# Reading the interface between a minibinder and a PINc protein

The target, the nucleotide binding protein PINc from Methanomicrobiaceae: MAPDRNGNPGRIKVIFDANALMIPGQFGVDIFSEIEGVLGSYEPLTLEDVLSELKGISTGKGRDSSAARVGIMLSKRCRVVSGPYSGLTVDDRIISYAEFCGGIVATNDRGLKERLLDKNIDVITLRKQKTFEIIKA

The starting design, a minibinder of 79 residues: SEEEENRLYLKRAAILSRLIIALYEEEGAEFALEYVRNLIEDREAESDEPGPGLKAALATFKKLESILEKIFAAEQAAQ

Predicted complex (target, then binder):
């Protein structure tokens, strides 16, 4: 395990939102391997609330439903957490958990990205559907 | 560079091939087939003149598509 952004011996924690877990099914990109290319070894995490959101999307039709089904399958590669966090929305809870664990968040949602950066939480985002980059807060 | 781009296409093709196989195992031939077809379409749209890496990736995905088509057809015939 390599040291992370704070010099800690543990792995960097990356929290995936529903949008990020849908990327492989939407664009044919292996998000876990791409992020490993940027960060090296890291611990992939997601929330039970994110899985519930994906399950809701997966009951529909079309490419978004298919991407959500792929996302649910890929979530098995993540450690799934149910807390500690607070807030009413899934986005609130993602921010809360990132603050708790010192993690960074993988998302392409513009609103969530802006909120994370305002809270000094780094963001991993897919740029131009090709490359992942870290946006430092 | 062209060499880095080719290497990236080959790396992603290997990873995506394992994903397609996993999708077949977990979700069935029809879903995996639909997924690989969309992937091929998207990759073909990326370049009018594909380089060696993209060509190799497409060949790999088209082989998987052919295999999945045969599996799906056999499953339909067995019903």
């Amino acid at each position: 395990m390599a040291p992370d952004r704070n010099g800690n011996p543990g792995r960097i924690k990356v929290i995936f939102d529903a949008n990020a877990l849908m990327i492989p099914g939407q664009f044919g990109v292996d998000i876990f391997s791409e992020i490993e290319g940027v960060l090296g070894s890291y611990e992939p995490l997601t929330l039970e609330d994110v899985l519930s959101e994906l399950k809701g999307i997966s009951t529909g039709k079309g490419r978004d439903s298919s991407a959500a089904r792929v996302g649910i399958m890929l979530s098995k590669r993540c450690r799934v957490v149910s807390g500690p966090y607070s807030g009413l929305t899934v986005d609130d809870r993602i921010i809360s958990y990132a603050e708790f664990c010192g993690g960074i968040v993988a998302t392409n949602d513009r609103g969530l990205k802006e909120r994370l950066l305002d809270k000094n939480i780094d963001v991993i985002t897919l740029r131009k559907q090709k490359t992942f980059e870290i946006i430092k807060a | 560079s062209e060499e880095e781009e080719n290497r990236l296409y080959l790396k992603r093709a290997a990873i995506l091939s394992r994903l397609i196989i996993a999708l077949y195992e977990e979700e069935g031939a029809e879903f995996a087939l639909e997924y690989v077809r969309n992937l091929i379409e998207d990759r073909e749209a990326e370049s009018d003149e594909p380089g060696p890496g993209l060509k190799a990736a497409l060949a790999t995905f088209k082989k998987l598509e052919s295999i999945l088509e045969k599996i799906f057809a056999a499953e339909q015939a067995a019903q």

The site includes a short helical stretch of the target (P24 to F27), the loop after it (G28 to D30), and a helix carrying R63, S66, R69, V70, M73 and K76. The binder meets it with two helices. From helix 1, I15, L16 and L23 supply hydrophobic contacts, while R12 and E26 form salt bridges to target E34 and K76. From helix 2, F31 lies across target S66, R69 and V70, N38 and D42 engage target R63, and Y35 and R43 hydrogen bond to the target's backbone.

Every structure and every effect on binding described here is a computer prediction, not a measurement. Each variant is built on the best design so far, the incumbent, and compared with it.

## R12Y

What happens when an arginine in helix 1 becomes tyrosine? R12Y ranks far worse. Binder R12 forms a salt bridge with target E34 and a hydrogen bond to the backbone of target K130. Tyrosine has neither the charge nor the flexible reach of arginine, which may be why the variant cannot be placed reliably on the target. The starting design stays.

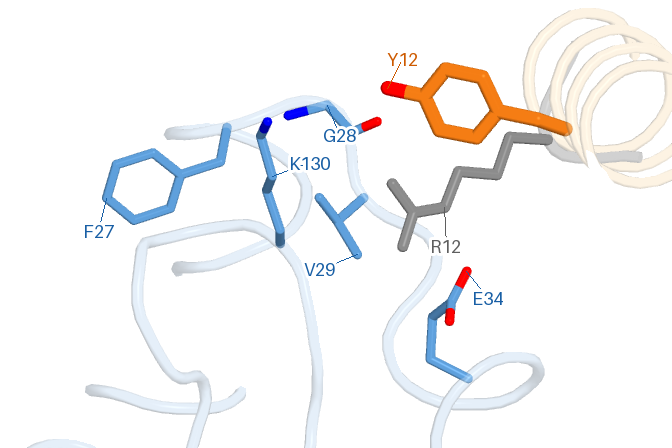
R12Y laid onto the earlier pose near target F27, G28, V29, E34 and K130, with the old side chain gray, the new one orange and target residues blue. Throughout, dashed lines are the polar contacts of just the one model drawn; a bond that most other predictions lack is treated as absent in the text.

## E27F/L39F/R43M

Can the binder use two phenylalanines and a methionine? E27F/L39F/R43M underperforms in silico and is set aside. Binder E27 only grazes target R69, and L39 only grazes target G28, but R43 donates a hydrogen bond to the G28 backbone that methionine cannot supply. That loss or the added aromatic bulk could be responsible. With the variant's position on the target uncertain, we cannot tell which.

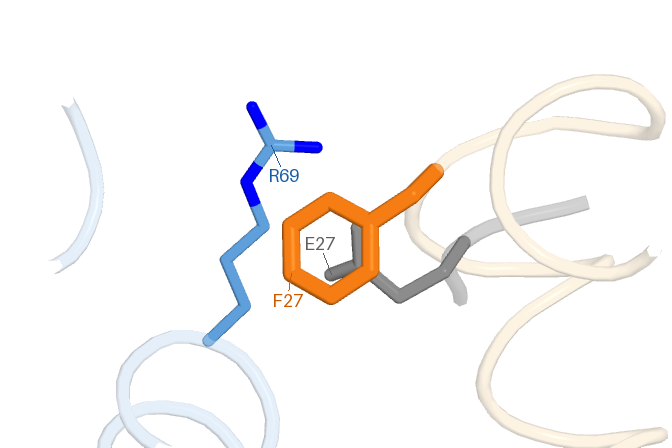
E27F beside target R69.

## L23Q/E26V/N38L

Suppose one nonpolar residue turns polar and two polar residues turn nonpolar? L23Q/E26V/N38L is predicted to destabilize the complex severely. In the incumbent, L23 and E26 rest against target M73, E26 pairs with target K76, and N38 hydrogen bonds to target R63. Each substitution removes the chemistry behind one of these contacts, but no trustworthy arrangement emerges to show which matters most. None is kept.

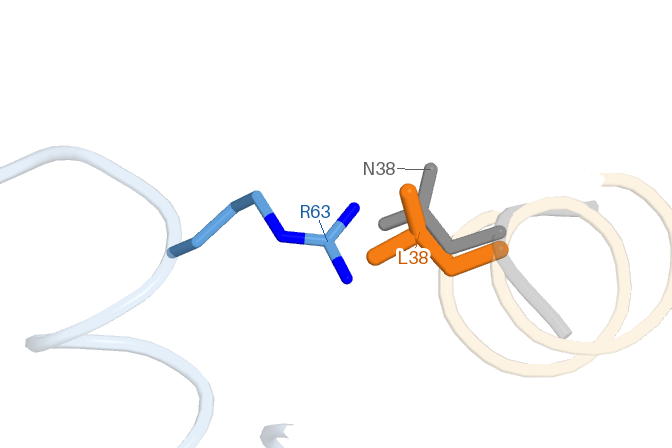
N38L laid onto the earlier pose beside target R63.

## L19A/R43L

How does the design fare with alanine at 19 and leucine at 43? L19A/R43L ranks much worse, and its binding geometry is unresolved. Binder L19, in helix 1, has only slight contact with target M73 and L74, and alanine shortens its reach. Leucine at 43, like methionine before it, has no side-chain donor for the backbone of target G28. Either change could contribute, and the incumbent stands.

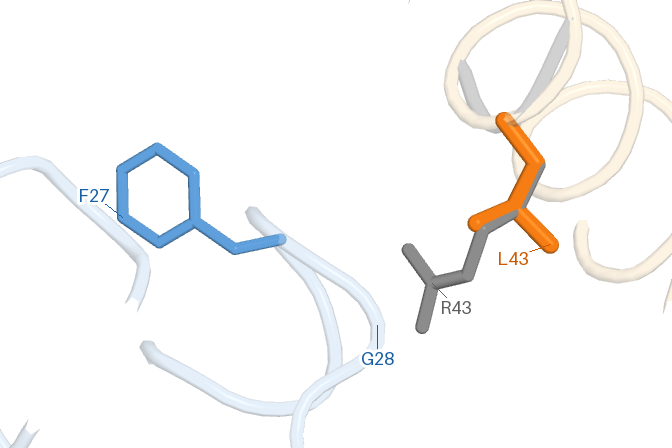
R43L laid onto the earlier pose near target F27 and G28.

## R12V/L19W

What if position 12 shrinks while position 19 grows? R12V/L19W underperforms by a wide margin and is dropped. Valine cannot reproduce the polar links from binder R12 to target E34 and K130, and tryptophan may be too bulky for the space near target M73 and L74. Both explanations are inferences, since the variant has no dependable docked structure.

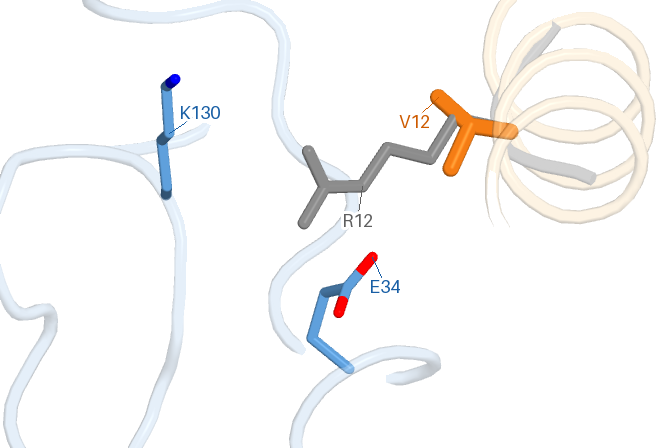
R12V laid onto the earlier pose near target E34 and K130.

## L19K

Does position 19 accept a positive charge? L19K ranks far worse, again with no reliable placement. This single substitution shows that the position matters, although the leucine's contacts with target M73 and L74 look marginal. The neighborhood is hydrophobic, and lysine would probably have to give up water there without finding a partner for its charge. Leucine stays.

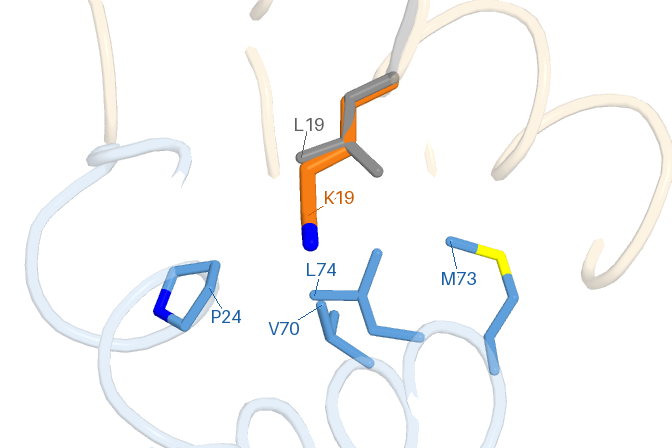
L19K laid onto the earlier pose among target P24, V70, M73 and L74.

## L8Q/D42P

What do glutamine in helix 1 and proline in helix 2 do together? L8Q/D42P is predicted to destabilize the complex and is not retained. Binder L8 merely brushes target E34, whereas D42 forms a salt bridge with target R63. Proline removes that charge and also lacks the backbone NH that a helix uses for hydrogen bonding. It is the likelier cause, though the paired changes and the uncertain docking leave this open.

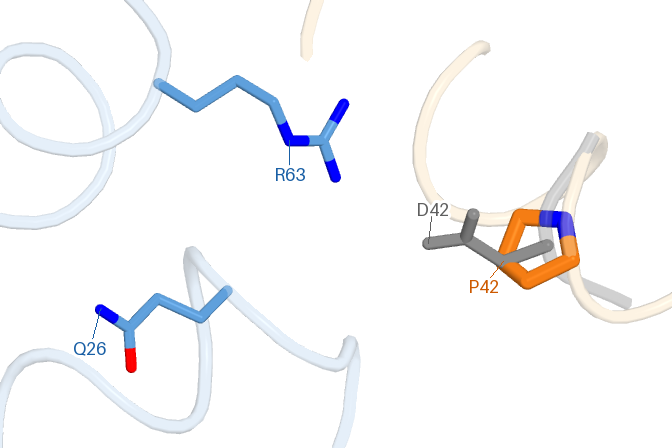
D42P near target Q26 and R63.

## E27D

How much can one methylene group matter? E27D outperforms the incumbent by a wide margin in silico. Where glutamate hardly reaches target R69, aspartate at this helix 1 position sits against it and forms a salt bridge. The charge is unchanged, so the gain probably comes from geometry.

The binder also settles differently on the target. Its R12 and I15 now contact target G28, and L19 meets target P24. Meanwhile R12 gives up its links to target E34 and K130, and I15 leaves target D30, so the original R12 salt bridge is evidently dispensable. This variant becomes the incumbent.

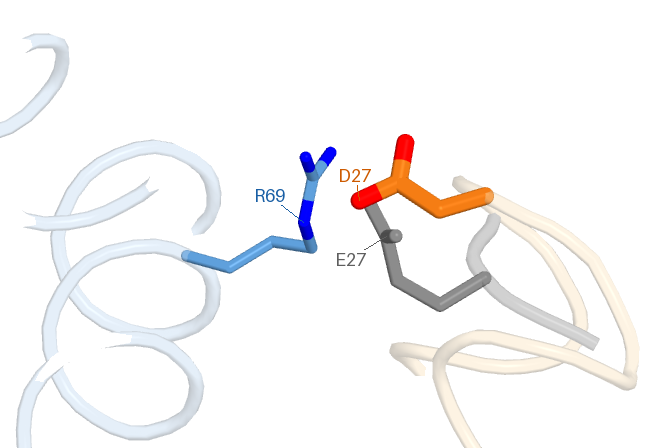
E27D beside target R69.

## F31Y/E34D/N38H

What follows from three changes along one face of helix 2? F31Y/E34D/N38H ranks better. Binder Y31 keeps the phenylalanine's contact with target R69 and adds target K61. Binder D34, replacing a glutamate that only skims the surface, contacts K61 and hydrogen bonds to the backbone of target G62. H38 loses the asparagine's hydrogen bond to target S66 but lies against G62 as well as R63.

Two unchanged binder residues also gain salt bridges, E30 with target K61 and E41 with target R63. A closer fit to this basic stretch plausibly explains the gain, but no single substitution can claim it. All three are carried forward.

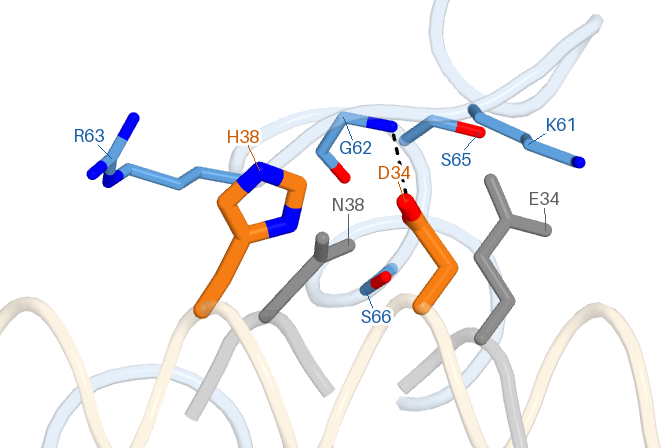
N38H and E34D near target K61, G62, R63, S65 and S66.

## D42V

Can valine stand in for an aspartate in helix 2? D42V is predicted to destabilize the complex greatly. Binder D42 lies against target R63 and pairs with its charge. Valine is neutral and a poor helix former, and the variant no longer docks convincingly. The nearby binder E41 apparently cannot compensate, so D42 is retained.

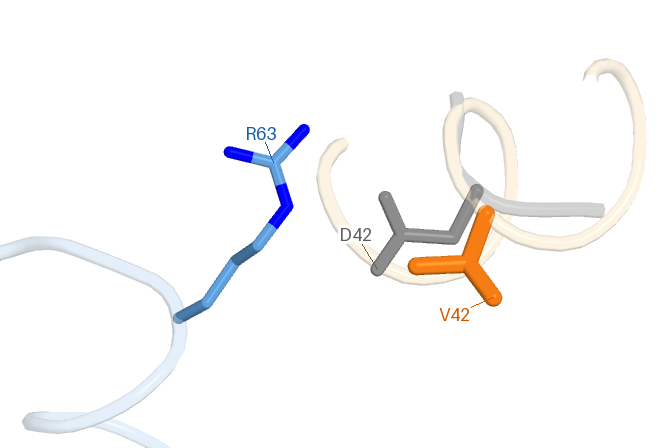
D42V laid onto the earlier pose beside target R63.

## Y31Q

What if position 31 stays polar but gives up its ring? Y31Q ranks worse. Glutamine still touches target R69 but loses target K61. Binder E30 and D34 also lose their close packing with K61, and D34 loses its hydrogen bond to target G62. The broad ring seems to support this whole group of contacts, perhaps by offering a flat surface to the long basic side chains. Tyrosine stays.

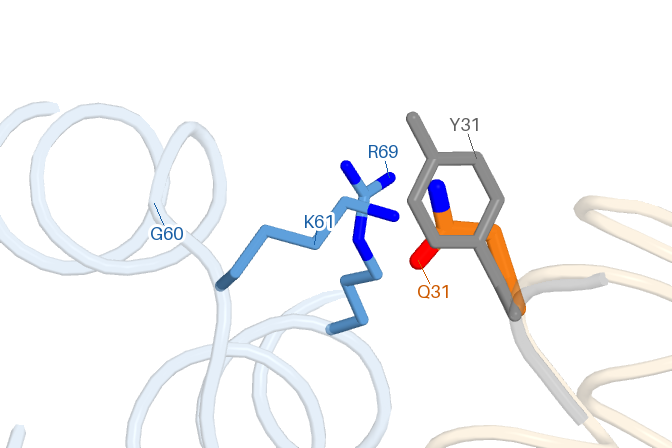
Y31Q near target G60, K61 and R69.

## R12L/L19F

How do leucine at 12 and phenylalanine at 19 fare? R12L/L19F underperforms heavily in silico, and its placement is unreliable. In the incumbent, R12 contacts target G28 and Q129 and hydrogen bonds to the Q129 backbone, while L19 fits against target P24 and V70. Leucine at 12 cannot donate that bond, and a rigid ring at 19 may crowd the site. The two effects cannot be separated, and neither substitution is kept.

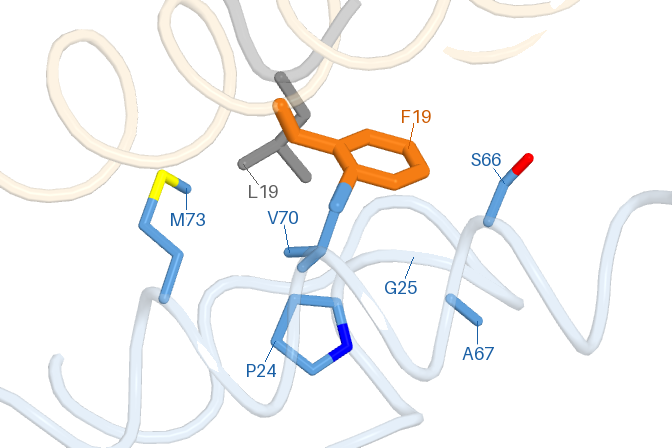
L19F among target P24, G25, S66, A67, V70 and M73.

## L16W/A22G

What happens when helix 1 gains bulk at one position and loses it at another? L16W/A22G is predicted to stabilize the complex. Binder W16 preserves the leucine's contacts with target F27 and G28 and adds a hydrogen bond to the backbone of target G25, a bond its indole NH is suited to make. G22 gives up most of the alanine's contact with target M73.

Elsewhere, binder R12 gains a hydrogen bond to the backbone of target F27, and L23 reaches target V70. Tryptophan is the more obvious contributor, but glycine might let the helix sit closer, and neither is tested alone. Both enter the incumbent.

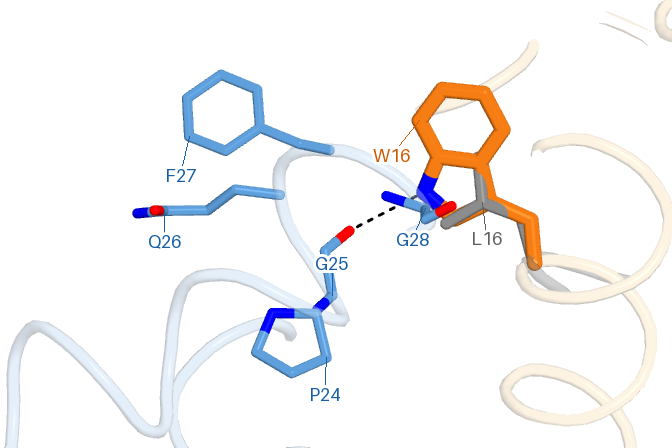
L16W beside target P24, G25, Q26, F27 and G28.

## E26I/D34A

What comes of making two acidic residues nonpolar? E26I/D34A ranks about the same. Binder I26 still contacts target M73 but forfeits the salt bridge to target K76. A34 still contacts target K61 but loses the hydrogen bonds to target G62 and S66, while binder H38 gains one to the K61 backbone. The lost bonds may be worth little when water competes for them, or the changes may offset each other. The incumbent is unchanged.

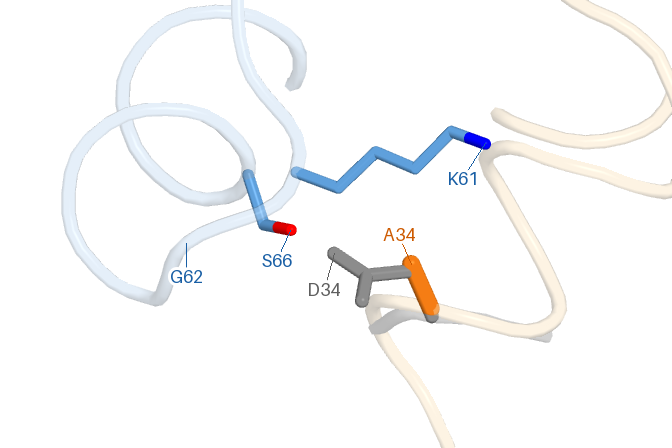
D34A near target K61, G62 and S66.

## I15V/W16G/Y31A

Suppose three side chains are made smaller? I15V/W16G/Y31A ranks far worse. Binder V15 keeps target G28 and V29 and even adds D30. G16, however, loses target G25 and F27 and scarcely meets G28, while A31 loses target K61 and only grazes R69.

The salt bridge from binder D27 to target R69 also disappears, and new contacts, including one between binder D34 and R69, do not make up the difference. Removing two large aromatic surfaces is the likely cause, consistent with Y31Q. The variant is discarded.

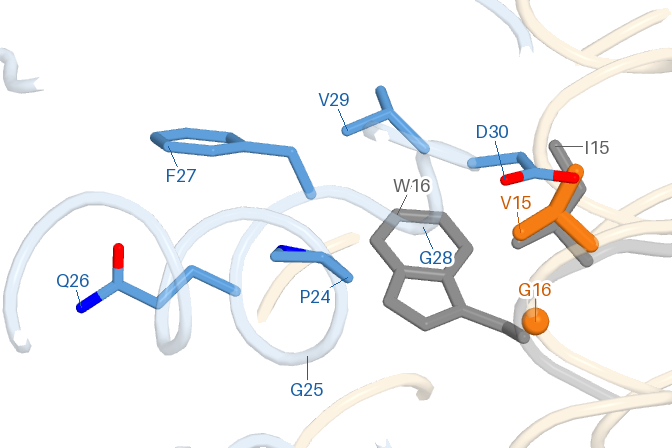
I15V and W16G along target P24 through D30.

## D42M

Does a long, flexible side chain suit position 42? D42M underperforms badly in silico, with no credible docking arrangement. Methionine is comfortable in helices and could lie along target R63, but it cannot form the aspartate's salt bridge. Proline, valine and methionine all remove the negative charge, which makes that loss the simplest shared explanation. D42 stays.

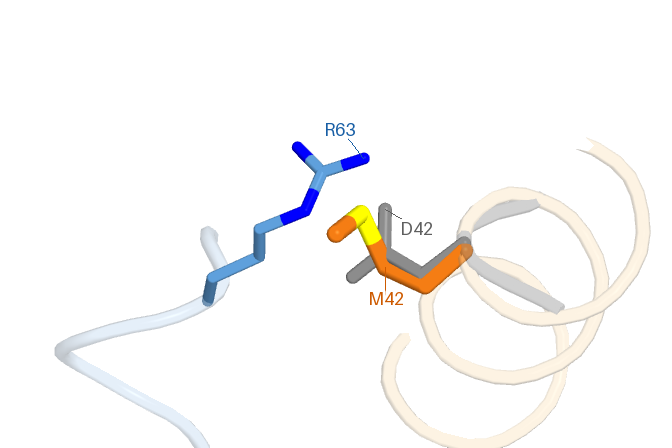
D42M laid onto the earlier pose beside target R63.

## The resulting design

The best design overall carries L16W/A22G/E27D/F31Y/E34D/N38H: SEEEENRLYLKRAAIWSRLIIGLYEEDGAEYALDYVRHLIEDREAESDEPGPGLKAALATFKKLESILEKIFAAEQAAQ

It ranks far better than the starting design, and its interface is predicted with confidence.

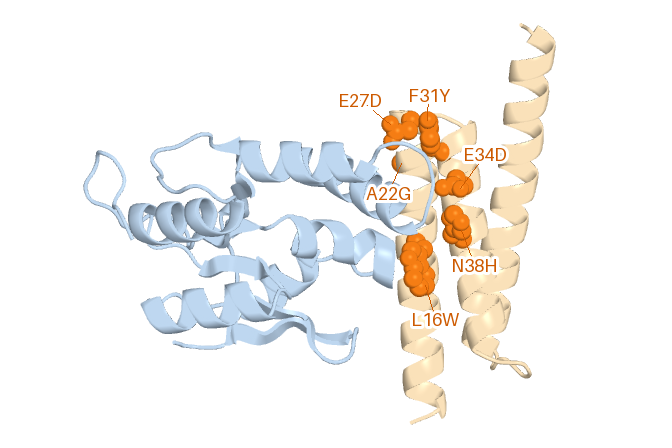
The whole final complex, with the target pale blue, the binder pale orange and side chains that differ from the start shown as orange spheres.

## What this target wants from a binder

The predictions favor acidic side chains placed precisely against the target's arginines. Binder D27, facing target R69, and D42, facing target R63, have the clearest support from single substitutions. Binder E30 and E41 add salt bridges to target K61 and R63. The polar contacts of binder E26 and D34 appear more negotiable, since both can be replaced together with little predicted change.

Between these charges, the predictions favor hydrophobic and aromatic surfaces. Binder L19 fits target P24 and V70, L23 meets R69 and V70, I15 covers G28 and V29, and the ring of Y31 spans K61 and R69. The target's exposed backbone takes hydrogen bonds from binder W16 and Y35 at G25, and from R12 at F27.

The changes to avoid, on this computed evidence, are replacing R12 with tyrosine, neutralizing position 42, putting lysine at 19 and removing the ring at 31. Nonpolar residues at 12 or 43, other sizes at 19 and glycine at 16 also appear only in variants that rank worse, though always alongside other substitutions.